The starting design is a 123-residue nanobody (VHH) that sits against a helical surface of its target, a lysozyme inhibitor LprI N-terminal domain-containing protein from Enterobacterales. All structures and binding effects here are computed, not measured.

Target sequence: MKTKIISFTLLMLLSFSGGAALNQNESKQLSDINSRSNNKVTDALKELDKAEVAQVDNNPEMKKQISDLRASWDVMINKKCQLETFESNGTDAKTADFNQCLAKEYLKETEYFNGMLP

Starting design: EVQLLESGGGEVQPGGSLRLSCAASGFIFDGSTMSWYRQAPGKQREWVSTINRDGSTEYAESVKGRFTISRDNAKNTLYLQMSSLRAEDTAVYYCAKPLGAFGDPRSGEYHYWGQGTLVTVKP

Predicted complex (target, then binder):
Amino acid sequence: MKTKIISFTLLMLLSFSGGAALNQNESKQLSDINSRSNNKVTDALKELDKAEVAQVDNNPEMKKQISDLRASWDVMINKKCQLETFESNGTDAKTADFNQCLAKEYLKETEYFNGMLP
Amino acid sequence: EVQLLESGGGEVQPGGSLRLSCAASGFIFDGSTMSWYRQAPGKQREWVSTINRDGSTEYAESVKGRFTISRDNAKNTLYLQMSSLRAEDTAVYYCAKPLGAFGDPRSGEYHYWGQGTLVTVKP
Repeated sequence: MKTKIISFTLLMLLSFSGGAALNQNESKQLSDINSRSNNKVTDALKELDKAEVAQVDNNPEMKKQISDLRASWDVMINKKCQLETFESNGTDAKTADFNQCLAKEYLKETEYFNGMLP
Repeated sequence: EVQLLESGGGEVQPGGSLRLSCAASGFIFDGSTMSWYRQAPGKQREWVSTINRDGSTEYAESVKGRFTISRDNAKNTLYLQMSSLRAEDTAVYYCAKPLGAFGDPRSGEYHYWGQGTLVTVKP
């Protein structure tokens, strides 16, 4: 059942062994994959929020500069991940590929804030 | 952790007014876009209004001219001033903050949510 989504994408180009339950089982498997990848992004963003708050607490005179950096960096991450997952556009893999890129990049941003000197 | 706590809901007559408040903590308030959403009984949650970091505001067509969103960055508080209330405004109102700075704040995806405050417009 998990291979039906991969088979749909690959079999449109290579060959399909097609199942009659394409939209039921494959939709549930895709929804589960996407939900888990969304949770990874959500968890990464929660950790990033904590790291940003901690850094502002340690350096309150830099609150504006820290929040401006966070906003700009998050925009850059979005653009970077759109570029890196461009080949997934229009496919079932796009959401999970994009979310994996986001989660990885947000971890790097968290590591930056956690590693800043007081 | 991010916490959003709405207050100010209650019962009001048609044409009346209410002011909702949302006390925010656990994030850099003035660095974030903030929104109000509402959910009427039996309906999906819908976007009401957004205030951006720069203070610019946006409203759903159904509330334009009657509702005003504002923020007090010194108090970490978001407000919704509601006027000319109608029966269709009856809903639970939610304060919302997007996770991160991506996506359309009007979409409702990837948001922190408060518990909500009930507004009832009754004759």

Numbering runs sequentially along each chain, not by an antibody scheme. In the binder's CDR1, Ile28 rests against target Glu52, Val53, Val56 and Lys63, and Asp30 forms a salt bridge with that lysine. In CDR2, Arg53 pairs with target Asp68. CDR3 supplies the rest through Leu99, Ala101, Phe102, Tyr110 and Tyr112. Each step changes the binder and is compared with the reference, meaning the best design so far.

## Step 1: Arg53 to Met

With Arg53 changed to Met, predicted binding is weaker. The arginine forms a salt bridge with target Asp68 and lies against Ala71. Methionine is long but uncharged, so losing the ion pair is the likely cost, though the variant cannot be placed reliably.

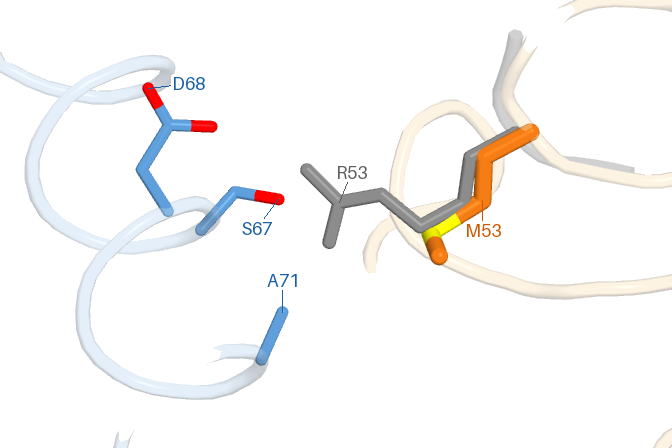
Arg53 to Met near target Ser67, Asp68 and Ala71, with the old side chain gray, the new one orange and target residues blue. In every panel, a dashed line is a polar contact in that particular model; only those that persist from model to model count as bonds in the text.

## Step 2: Ile28 to Pro, Tyr110 to Leu

Combining Ile28 to Pro with Tyr110 to Leu is computed to be strongly unfavorable. Proline may disturb Ile28's packing and the shape of CDR1, while leucine cannot make Tyr110's hydrogen bond to target Asn38. No dependable model of the complex emerges, and neither substitution can be blamed alone.

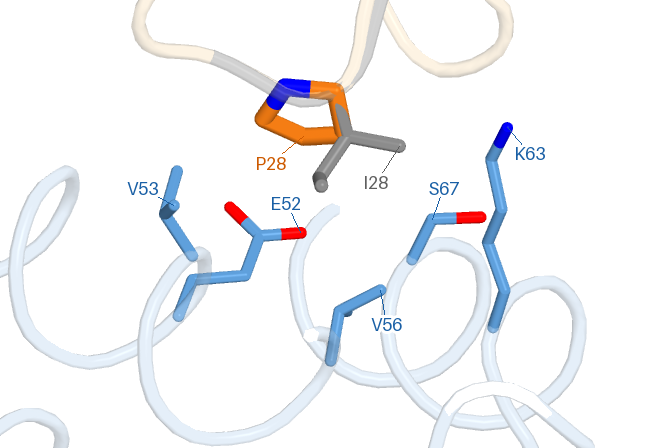
Ile28 to Pro, overlaid on the reference pose, near target Glu52, Val53, Val56 and Lys63.

## Step 3: Leu99 to Ala

Leu99 to Ala leaves predicted binding about the same. Leucine touches target Thr42 and Leu45; alanine keeps Leu45 and makes a backbone hydrogen bond to Arg70. Binder Tyr110 also picks up target Val41 and Asn99, which may offset the lost packing. The reference keeps leucine.

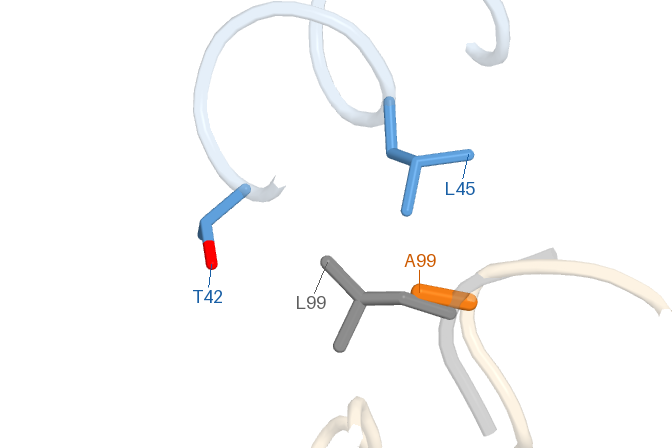
Leu99 to Ala beside target Thr42 and Leu45.

## Step 4: Ile28 to Asn

The Ile28 to Asn variant is predicted to bind more weakly. Its placement is uncertain, but a polar amide is plausibly a poor match for target Val53 and Val56, where isoleucine offers a branched hydrocarbon.

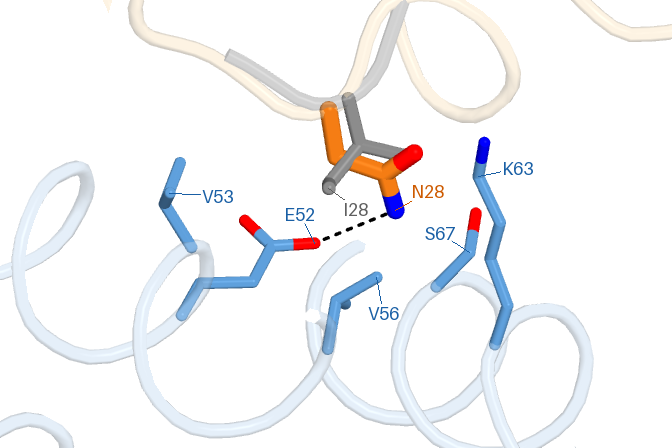
Ile28 to Asn among target Glu52, Val53, Val56 and Lys63.

## Step 5: Gly31 to His

Gly31 to His is computed to be unfavorable. Glycine only grazes target Ser67, and the histidine's contacts cannot be assigned with confidence. Crowding or a change in loop shape could be responsible.

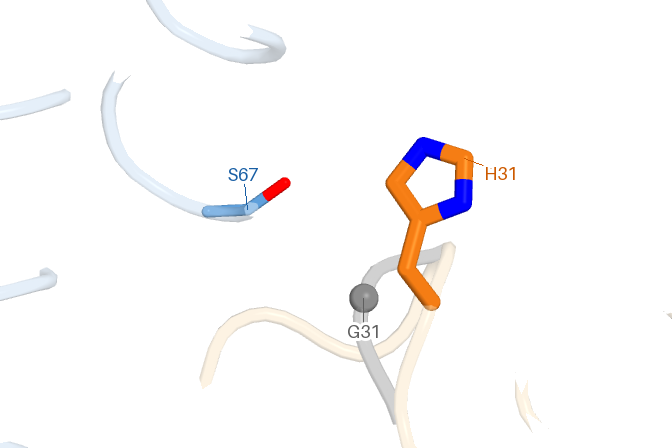
Gly31 to His next to target Ser67.

## Step 6: Leu99 to His

Predicted binding hardly moves with Leu99 to His. The ring lies against target Thr42 and Leu45, as leucine does, which suggests that this site accepts some variety in shape and polarity.

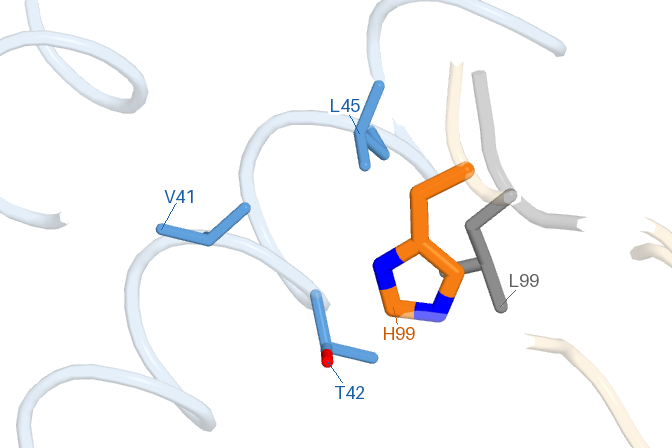
Leu99 to His with target Val41, Thr42 and Leu45.

## Step 7: Arg53 to Tyr

Changing Arg53 to Tyr gives weaker predicted binding. Tyrosine can donate a hydrogen bond but offers target Asp68 no positive charge. That explanation is an inference, since the new complex is poorly defined.

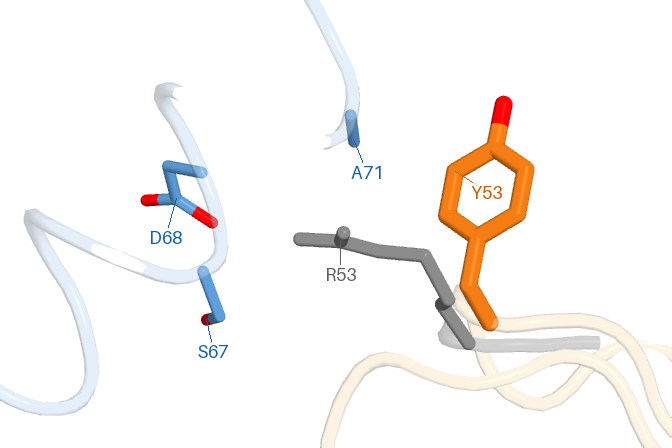
Arg53 to Tyr, overlaid on the reference pose, near target Ser67, Asp68 and Ala71.

## Step 8: Arg53 to Thr, Gly100 to Phe

A variant carrying Arg53 to Thr and Gly100 to Phe is predicted to bind more weakly. It removes the partner of target Asp68 and adds a ring where glycine skims target Leu45, Arg70 and Asp74. Its geometry is uncertain, and the two effects cannot be separated.

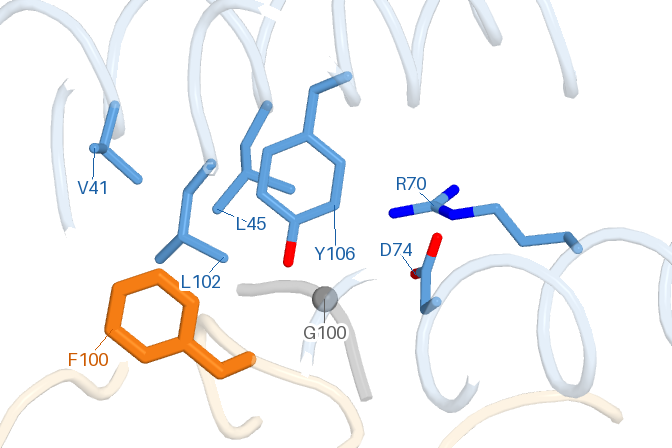
Gly100 to Phe amid target Val41, Leu45, Arg70, Asp74, Leu102 and Tyr106.

## Step 9: Phe102 to Tyr

Phe102 to Tyr is computed to be roughly neutral. Phenylalanine contacts target Asn78, Leu102 and Tyr106, whereas tyrosine retains only Leu102. The ring's exact packing may therefore contribute little.

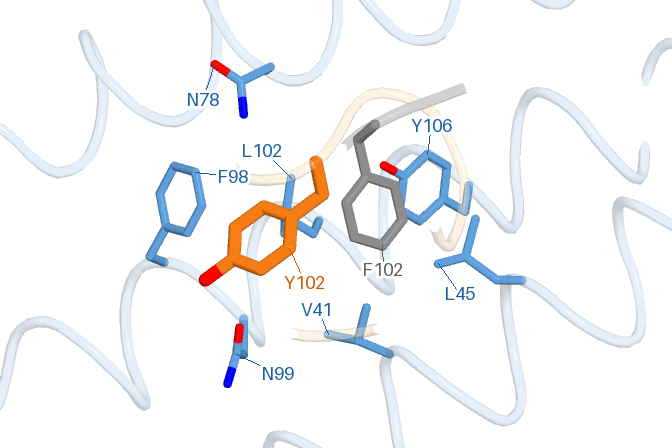
Phe102 to Tyr with target residues including Asn78, Leu102 and Tyr106.

## Step 10: Tyr110 to Gln

After Tyr110 to Gln, predicted binding is essentially unchanged. Tyrosine both rests on and hydrogen-bonds to target Asn38, while glutamine merely brushes Asn38, Val41 and Thr42. Those tyrosine contacts appear dispensable.

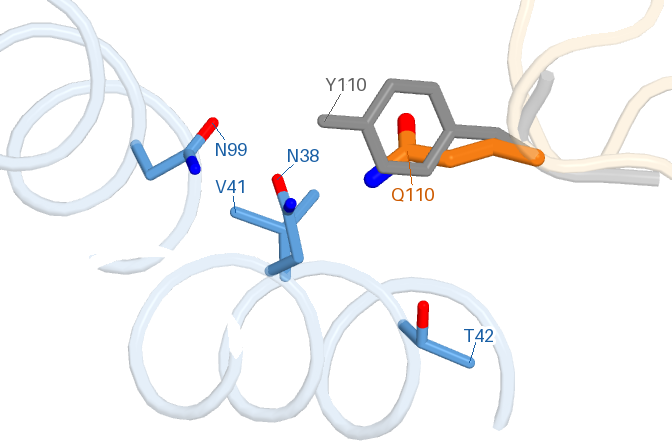
Tyr110 to Gln near target Asn38, Val41, Thr42 and Asn99.

## Step 11: Tyr110 to Phe

The Tyr110 to Phe variant is predicted to bind about as tightly as the reference. The ring stays against target Asn38 without its hydroxyl, a more direct sign that the hydrogen bond adds little.

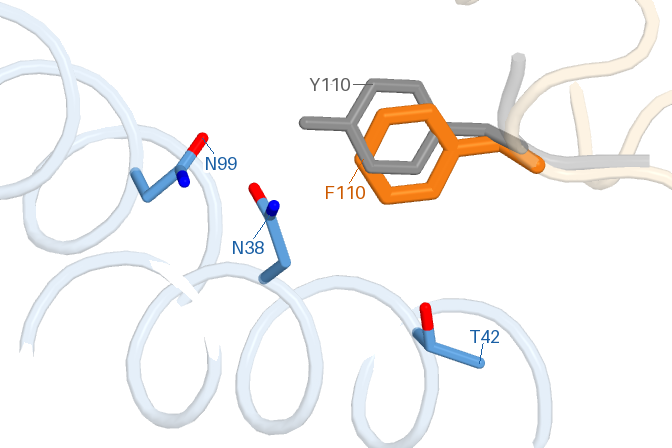
Tyr110 to Phe beside target Asn38, Thr42 and Asn99.

## Step 12: Arg53 to Trp

Arg53 to Trp makes predicted binding much weaker. No trustworthy bound arrangement is found. Like the other replacements here, tryptophan lacks the charge to pair with target Asp68, and its bulk may add a further penalty. The starting design remains the reference.

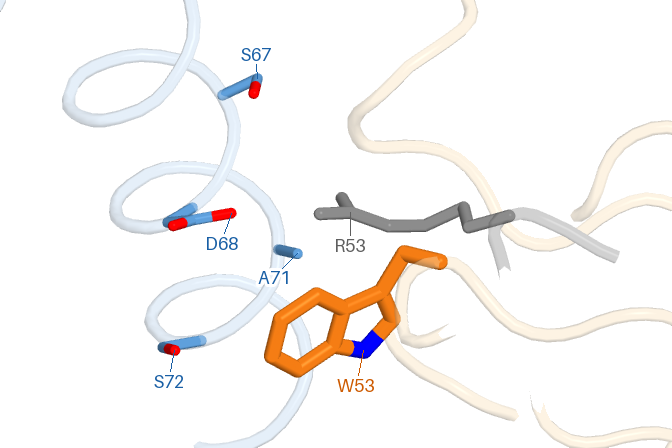
Arg53 to Trp near target Ser67, Asp68, Ala71 and Ser72.

## Step 13: Tyr112 to Met

With Tyr112 changed to Met, the design is predicted to bind more tightly and becomes the reference. Methionine keeps the packing against target Lys46 but loses the hydrogen bond to Asp49. That aspartate now forms a salt bridge with binder Lys97, and binder Tyr110 gains a hydrogen bond to target Asn99. The benefit may thus be indirect: removing tyrosine seems to let a charged partner reach the carboxylate.

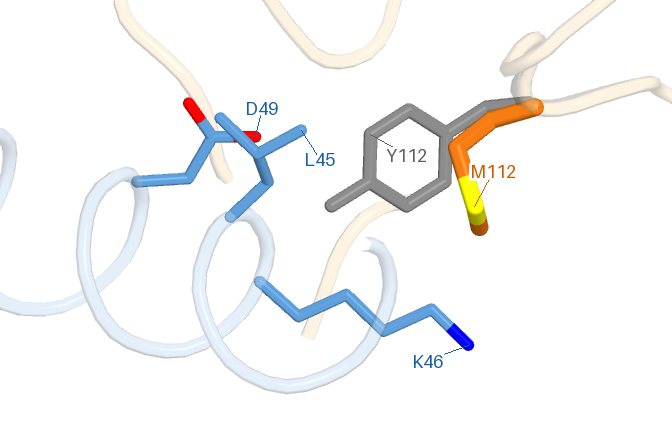
Tyr112 to Met with target Leu45, Lys46 and Asp49.

## Step 14: Phe102 to Gly, Tyr110 to Met

Together, Phe102 to Gly and Tyr110 to Met are computed to be favorable, and both join Met112 in the reference. Before this step, Phe102 lies against target Val41, Leu45 and Tyr106; glycine has only glancing contact with Asp74, Val75 and Asn78. Met110 gives up tyrosine's hydrogen bonds to target Asn38 and Asn99, and nestles against Asn38 and Val41.

A flexible, nonpolar side chain may suit that surface, and glycine may let CDR3 settle differently. Neither substitution is tested alone, so the credit belongs to the pair.

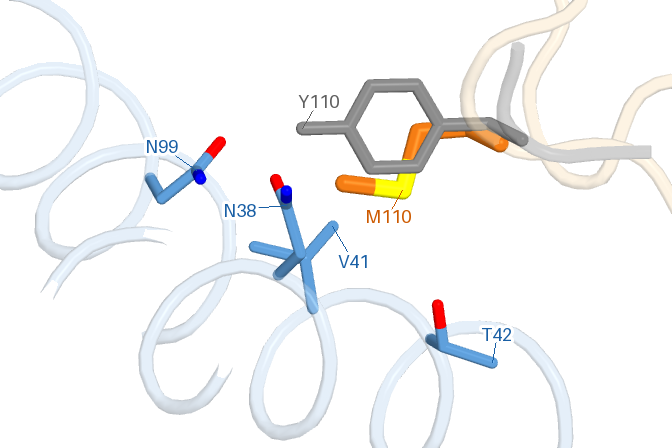
Tyr110 to Met near target Asn38, Val41, Thr42 and Asn99.

## Step 15: Arg53 to Ile, Leu99 to Tyr

Predicted binding is far weaker when Arg53 to Ile accompanies Leu99 to Tyr. Isoleucine cannot form the salt bridge with target Asp68. Tyrosine replaces a leucine that touches target Thr42 and Leu45 and hydrogen-bonds through its backbone to Arg70. Earlier steps make the lost arginine the main suspect, but the complex is too uncertain to clear the tyrosine.

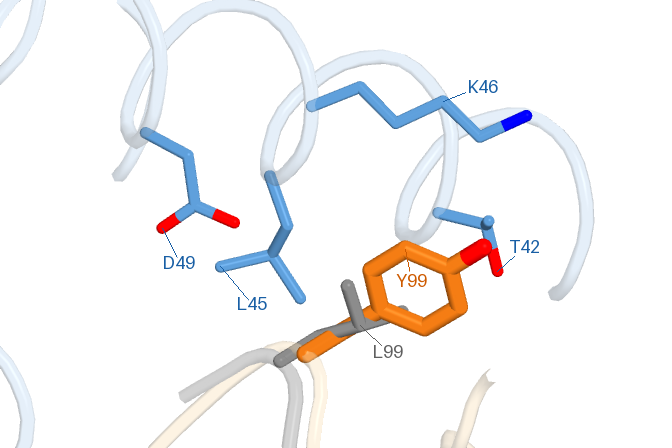
Leu99 to Tyr beside target Thr42, Leu45, Lys46 and Asp49.

## Step 16: Gly100 to Trp

Gly100 to Trp is computed to be unfavorable. Glycine scarcely meets target Leu45, Arg70 and Asp74, while tryptophan presses against Leu45, Phe98, Leu102 and Tyr106. This extra hydrophobic contact does not explain the result; the loop may need glycine's small size or backbone freedom.

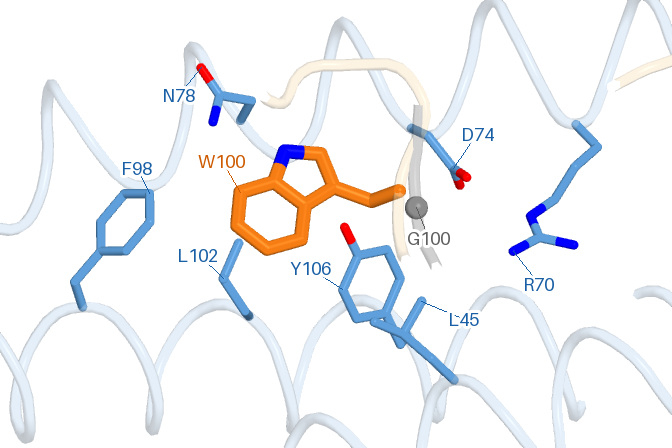
Gly100 to Trp among target residues including Leu45, Phe98, Leu102 and Tyr106.

## Step 17: Gly103 to Val

Gly103 to Val gives stronger predicted binding and is carried forward. Glycine has no consistent target contact, and valine only just reaches target Leu45, too little to account for the gain. The branched side chain might instead restrict CDR3 to a useful shape.

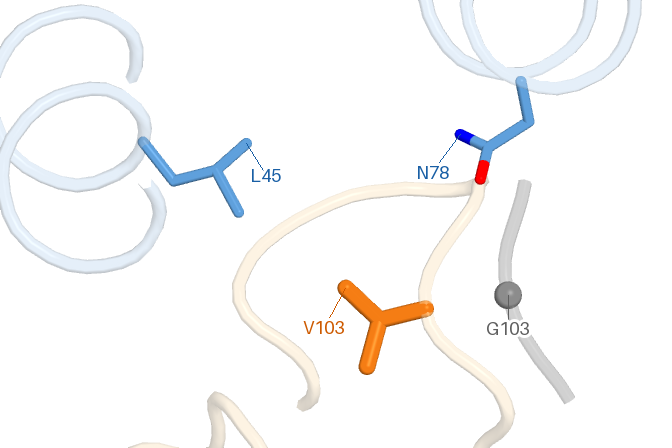
Gly103 to Val near target Leu45 and Asn78.

## The final design and what the target wants

The best design overall carries Phe102 to Gly, Gly103 to Val, Tyr110 to Met and Tyr112 to Met. It is predicted to bind much more tightly than the start, with moderate confidence in the modelled interface.

Final sequence: EVQLLESGGGEVQPGGSLRLSCAASGFIFDGSTMSWYRQAPGKQREWVSTINRDGSTEYAESVKGRFTISRDNAKNTLYLQMSSLRAEDTAVYYCAKPLGAGVDPRSGEMHMWGQGTLVTVKP

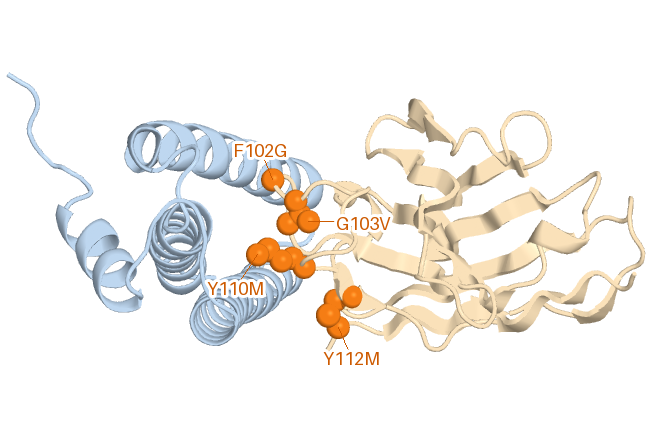
The whole final complex, with the target pale blue, the binder pale orange and side chains that differ from the start as orange spheres.

The predictions favor a binder that matches the target's charges: Arg53 with target Asp68, Asp30 with target Lys63, and Lys97 with target Asp49. Arg53 has the best support, since every variant lacking it is predicted to bind more weakly; the other pairs rest on modelled contacts alone.

They also favor nonpolar packing, with Ile28 on target Val53 and Val56, and Met110 on Asn38 and Val41, the latter introduced together with Gly102. Binder Leu99 covers target Thr42, Leu45 and Lys46, although alanine and histidine are tolerated there in the starting design. The backbones of Leu99 and Ala101 hydrogen-bond to target Arg70 and Asp74 respectively, while Met112 and Val103 seem to help indirectly.

The predictions argue against uncharged residues at binder position 53, a polar one such as asparagine at 28, and large rings in place of Gly31 or Gly100, even when, as at 100, the ring adds contact.